Scientist: A phenylalanine sits on a loop of ComK from Abyssicoccus albus, in a site rich in lysine and arginine. We have a 91-residue minibinder for it.

The target is: MNYPFSPTSMYLMTNRDIQYKTKIVDVMNTEHYTEQSPYELLNQMLLILGTNIDCRKNQLKTYHDIHKFHPIVIDGMSREAYFPVKYYSRRNYDYINAKYFFGAKPYKDGTIITFNNDASLIVEAPYRFVLKQYEQTLRLIEYEYKVFEHRAIYQVNLNDPTKL

The starting binder is: SDSEFGEKLSVEENKAIIEEQKDSLGGITVESFVEFYKEDVEEGHEDADDEKFLKAFEGMSAEDKFKKIAKQIPDVDMFMYYLWMYKKENQ

A model of the two together, with the target as the first chain:
Amino acid sequence: MNYPFSPTSMYLMTNRDIQYKTKIVDVMNTEHYTEQSPYELLNQMLLILGTNIDCRKNQLKTYHDIHKFHPIVIDGMSREAYFPVKYYSRRNYDYINAKYFFGAKPYKDGTIITFNNDASLIVEAPYRFVLKQYEQTLRLIEYEYKVFEHRAIYQVNLNDPTKL
Amino acid sequence: SDSEFGEKLSVEENKAIIEEQKDSLGGITVESFVEFYKEDVEEGHEDADDEKFLKAFEGMSAEDKFKKIAKQIPDVDMFMYYLWMYKKENQ
């Protein structure tokens, strides 16, 4: 198992080291380093689940009118979804797993994010942007959950016509 | 209702904000903002949709490019975030 990206991953950071592209930090605060970009990591996870990033982005454009800073839902039922945070001093994105997000506070020109395990991460993005990304991600998770629930309720009602 | 991400601005309202921010943003213009946005897309591009978006800029005036960009930006909060990034890049 040489795949460091897992359901226990908290965030993915773009790394400037020429030997690896991404630092992954998990809920045990263990750091994992990989030559794969955050995009490649997210895409490979989605491929295992039978989809890919392009499909997720097209869904966001078509049904939610989201064209930039796309949150990537991995599994809405487990509330595993990553939202990008674009740093104003860099053009790359770091990705935050909404599942482990506890809160955020303004910090200078940026934001400090606190996770459920009390870990903290300082991001070079405005507080309002970080909160908006998180809230948008939660709405996408809830949308996926509502779609799943609606399909289940529809099947029950088809089996009992008096409930239609 | 369900105004989920703040108020969507018209193209004219977005341009008015650029003019209001001119002094604080080092003489920003519609054209310099368009070039900034284009560079941001080029630097962060990881898929074919970004290439398609940039190809559509060929042959467009700065005004038409701005209209296309403004349609992509979902609300005033996101537009202000792009202006804030512009400010940081050009300080």

How do they meet?

Colleague: The structures and outcomes here are all computed and may not reflect real binding. That phenylalanine, target F69, lies against M78, Y81 and Y82 on the binder's fifth helix. Around them, acidic binder residues pair with the target's positive charges. Each trial is compared with the parent, the best design so far.

Scientist: Does the D47E variant outperform the starting binder?

Colleague: No, they are predicted to perform alike. This binder loop residue forms a salt bridge with target K57 as either aspartate or glutamate, so the extra length seems to matter little. The parent keeps D47.

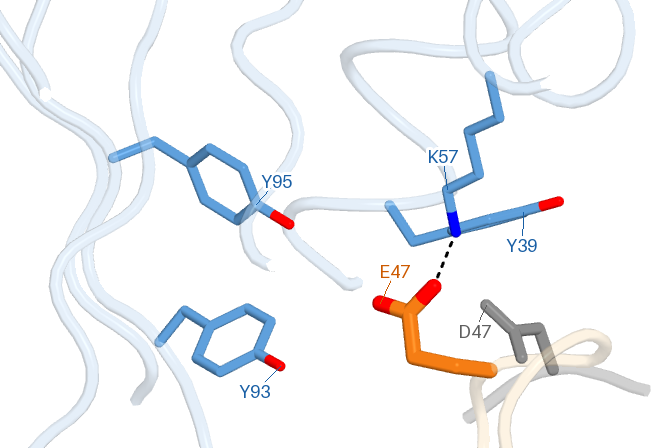
D47E near target K57 and Y39, with the old binder laid onto the new pose, the old side chain gray, the new one orange and target residues blue. In every panel, a dashed line is a polar contact in that particular model; the text goes by what most predictions agree on, which may be fewer bonds.

Scientist: Does E4L make the binder bind better?

Colleague: Yes, predicted binding goes up. Position 4, in the binder's opening loop, keeps its backbone hydrogen bond to target R139, and leucine adds contact with target H64. Binder F5 also reaches H64, while binder K8 and Y37 engage target D65 and K68. A nonpolar side chain probably seats this loop better. E4L joins the parent.

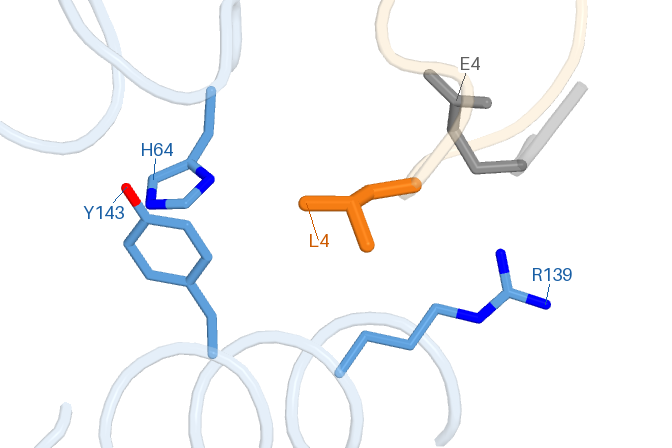
E4L with target H64, R139 and Y143.

Scientist: Up, down or flat after L4M with K88I?

Colleague: Sharply down in the prediction, with no reliable placement of the binder. In the parent, L4 touches target H64, and K88 on the fifth helix pairs with target D109. Isoleucine cannot form that salt bridge, but either change could be responsible. Neither is kept.

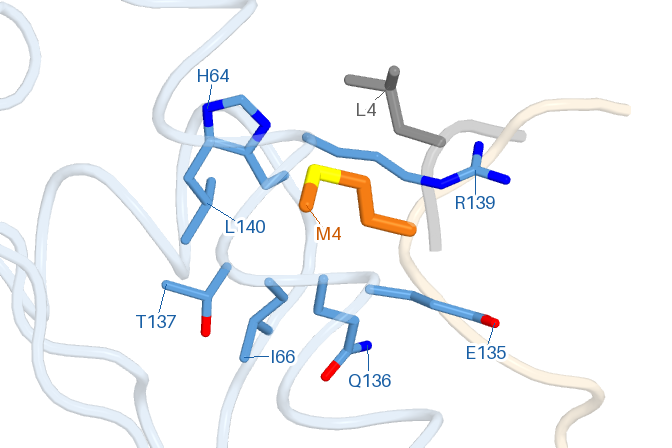
L4M with target residues including H64, R139 and L140.

Scientist: Is D75M a neutral change?

Colleague: No, it is predicted to be detrimental. In the loop before the binder's fifth helix, aspartate lies against target K132 and pairs with its charge. Uncharged methionine finds no lasting partner, and binder L4 loses its hydrogen bond to target R139. An acid seems better suited beside that lysine, and D75 stays.

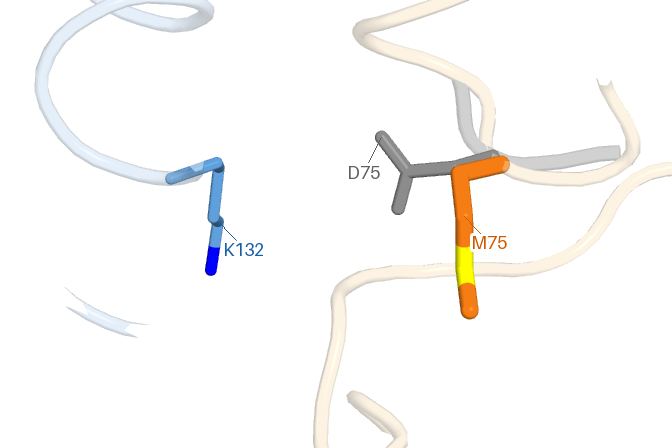
D75M with target K132.

Scientist: If we introduced Q21K and K71V, should we expect an improvement?

Colleague: Yes, improvement is expected, and both enter the parent. Position 21, in the binder's first helix, holds no contact before or after. In the fourth helix, V71 just grazes target H67, where lysine had no stable partner. So little contact doesn't explain the gain, and the credit can't be divided.

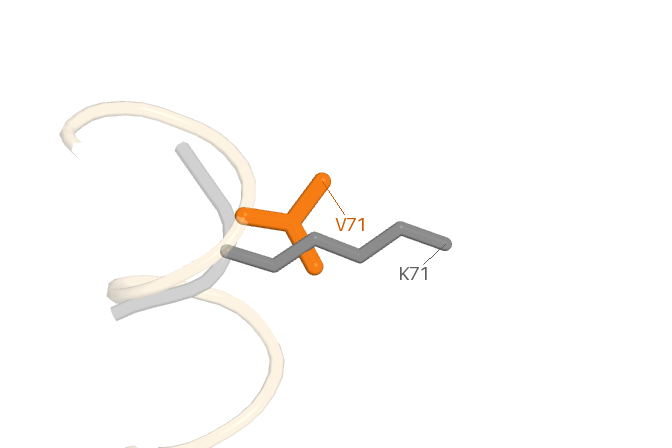
K71V, with no target residue close enough to draw.

Scientist: Does a variant with H45N and E46P outperform that parent?

Colleague: No, it is predicted to underperform badly. Both sit in the loop after the binder's second helix. Position 45 engages nothing either way, but E46 has a salt bridge to target R91 that proline cannot make. Binder D75, D77 and W84 also lose contacts with target K132, R128 and D109, respectively. This trial can't separate the changes, and the parent stands.

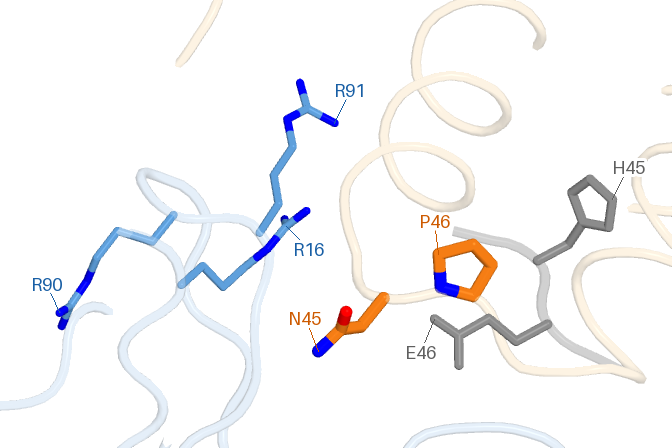
E46P and H45N with target R16, R90 and R91.

Scientist: Does H45N with N90Q make it bind better?

Colleague: No, modelled binding is worse. N45 brushes target R91, where histidine had no regular contact. Position 90, at the end of the binder's fifth helix, has no partner as either amide. The contacts leave the decline unexplained, and the pair is dropped.

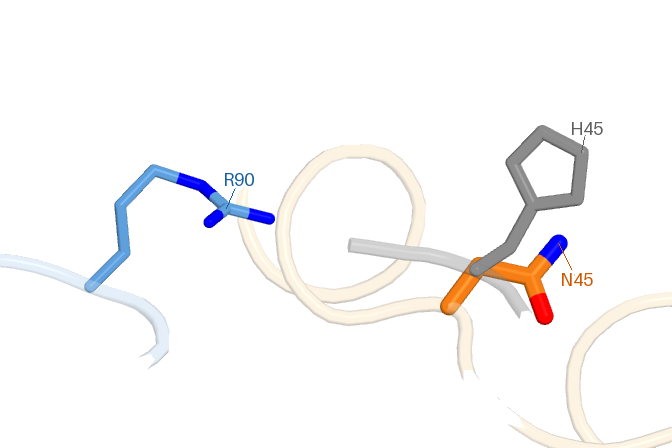
H45N with target R90.

Scientist: Up, down or flat after E46P alone?

Colleague: Far down, by prediction. The salt bridge to target R91 disappears and the binder shifts. Its L4, F5 and K8 lose target H64, I66 and D65, and new contacts, such as binder D47 with target K61, apparently don't compensate. Proline removes a charge and restricts the backbone, and either might unsettle the loop. This change could account for the earlier fall with H45N. E46 stays.

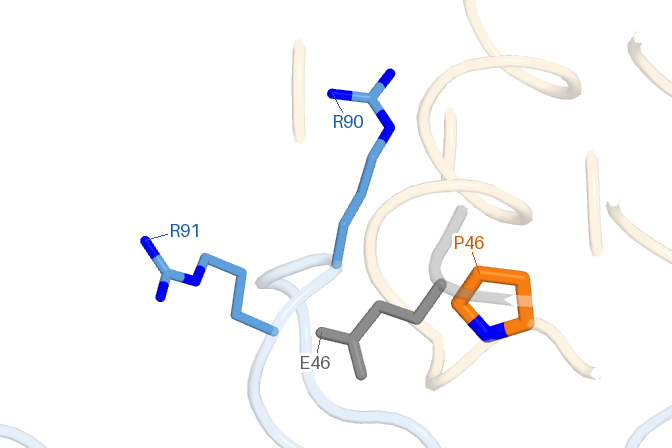
E46P with target R90 and R91.

Scientist: Is L4M with Q72R neutral?

Colleague: No, the pair is predicted to be very detrimental. Methionine touches the same target residues as leucine: H64, R139 and L140. In the binder's fourth helix, Q72 rests against target H67, whereas arginine puts a positive charge near target K68. Binder Y37 and I73 both lose that lysine, and D75 no longer lies against target K132. Repulsion is plausible, though L4M has now appeared in two steep declines and can't be cleared. The parent is unchanged.

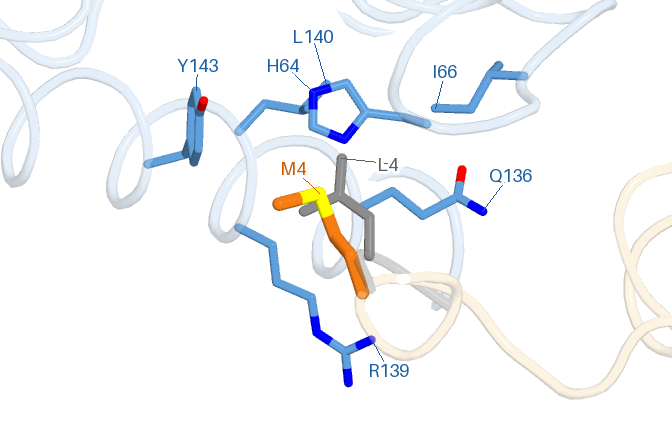
L4M with target residues including H64, I66, R139 and L140.

Scientist: Should we expect N14R with H45N to improve the binder?

Colleague: Yes, a gain is expected, and this becomes the parent. Neither position 14, in the first helix, nor loop position 45 holds on to the target before or after. Elsewhere, binder L4 gains a backbone hydrogen bond to target Q136, and M78 meets target K132. Yet binder D75 and D77 lose their salt bridges to K132, and K8 loses its bridge to target D65. Those bridges seem dispensable here, but the contacts don't show why the pair helps or which change matters.

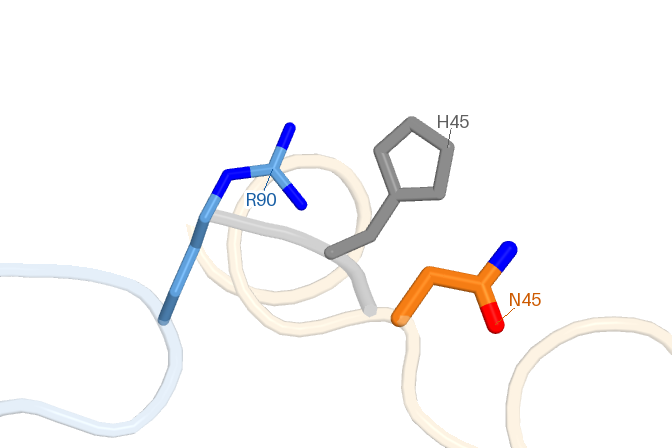
H45N with target R90.

Scientist: Does V11F with E46P outperform the new parent?

Colleague: No, it falls far short in the prediction. Position 11, in the binder's first helix, stays out of the interface at either size. Proline gives up E46's close contact and salt bridge with target R91. Binder F5 gains target Q136 as L4 loses its hydrogen bond there. E46P is the likelier cause, given its effect alone, and neither is kept.

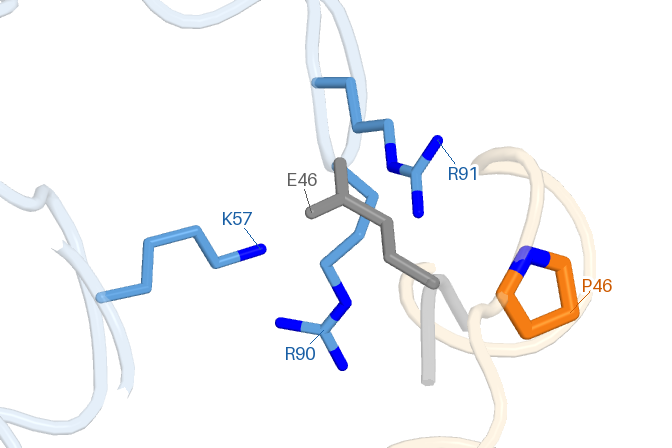
E46P with target K57, R90 and R91.

Scientist: Do D2K and Y82N together improve binding?

Colleague: No, predicted binding is much worse, and the binder's position becomes uncertain. D2, in the opening loop, sits near the like charge of target E142, so lysine looks reasonable there. But Y82 on the fifth helix lies against target F69 and hydrogen-bonds to target K68, and asparagine is much smaller and has no ring. I suspect that loss, though this trial doesn't isolate it. Both are discarded.

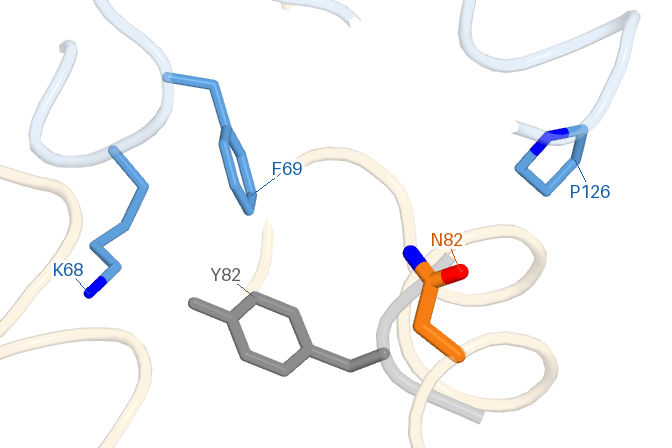
Y82N with target K68, F69 and P126, the variant laid onto the earlier design's pose.

Scientist: Up, down or flat after E46P with the binder's own K68A?

Colleague: Steeply down, as modelled. Binder position 68, in the fourth helix, has no persistent contact as lysine or alanine. Proline again loses target R91, and binder L4 leaves target H64. Binder D47 gains salt bridges to target K57 and K61, and D75 regains target K132, so charge pairs elsewhere don't seem to replace what E46 supplies. The parent stands.

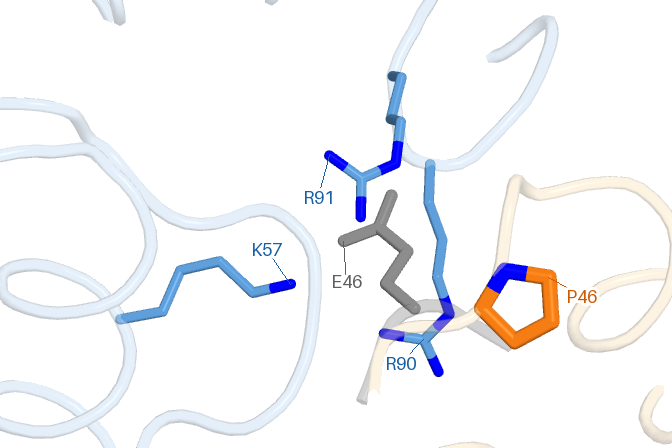
E46P with target K57, R90 and R91.

Scientist: Is V11F with F53L neutral?

Colleague: No, a large loss is predicted. Neither position, in the binder's first and third helices, engages the target before or after, so the contacts offer no explanation. Enlarging one nonpolar side chain and shrinking another might disturb the binder's own fold, but that is a guess. Neither is carried forward.

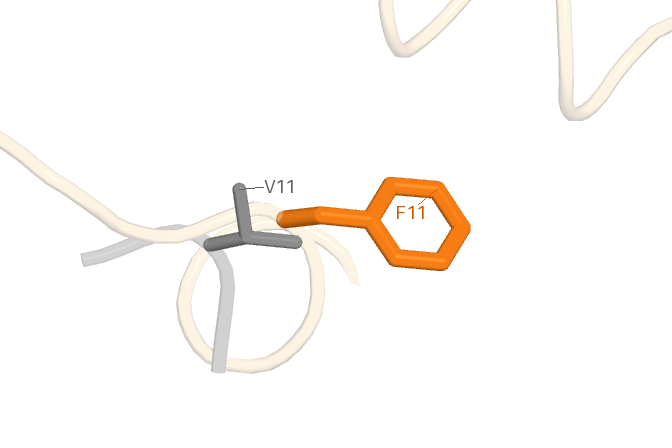
V11F, with no target residue close enough to draw.

Scientist: If we introduced E46P alone into this parent, should we expect an improvement?

Colleague: No, expect a large decline. Contact with target R91 goes and the binder shifts again. Its D40 loses target Y87, M78 trades target K132 for F129, and D47 picks up target K57. The same result in two parents suggests this loop needs glutamate's charge, its backbone freedom, or both. E46 stays.

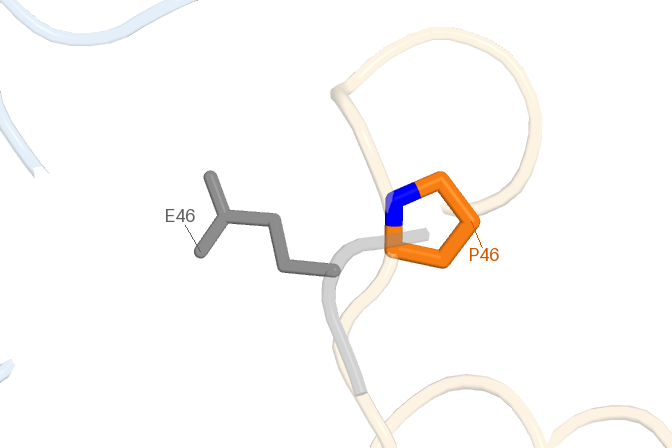
E46P, with the old binder laid onto the new pose and no target residue close enough to draw.

Scientist: Which design is best overall?

Colleague: The one carrying E4L, N14R, Q21K, H45N and K71V. It is predicted to bind far better than the start, with a confidently modelled interface.

Its sequence is: SDSLFGEKLSVEERKAIIEEKKDSLGGITVESFVEFYKEDVEEGNEDADDEKFLKAFEGMSAEDKFKKIAVQIPDVDMFMYYLWMYKKENQ

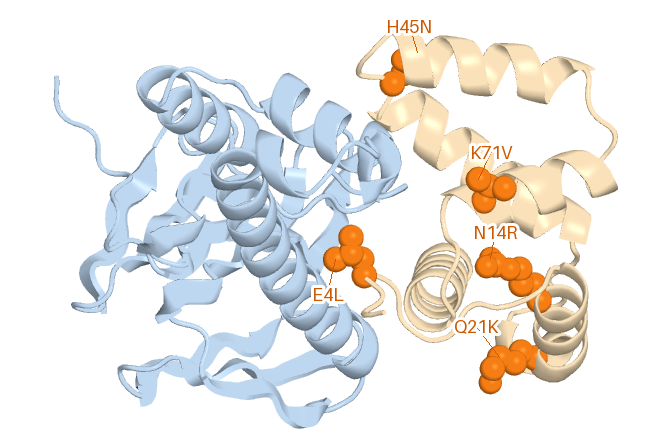
The final complex, target pale blue and binder pale orange, with side chains that differ from the start as orange spheres.

Scientist: So what does this target want from a binder?

Colleague: The predictions favor large nonpolar and aromatic side chains along the fifth helix. Binder M78, Y81 and Y82 gather around target F69, Y81 and W84 cover target A125 and P126, and M85 meets target Y87. At the edge, leucine at binder position 4 suits target H64, R139 and L140.

They also favor complementary charges around that center: binder E46 with target R91, D40 with K68, D49 with K61, D77 with R128, and K88 with D109. Many of these contacts are never varied alone, so their individual worth is uncertain. Binder position 47 accepts either acid, and 75 does better as aspartate than methionine.

The clearest thing to avoid is proline at binder position 46. On weaker evidence from paired changes, the predictions also disfavor a positive charge at 72 beside target K68, methionine at 4, and giving up the ring at 82 or the charge at 88.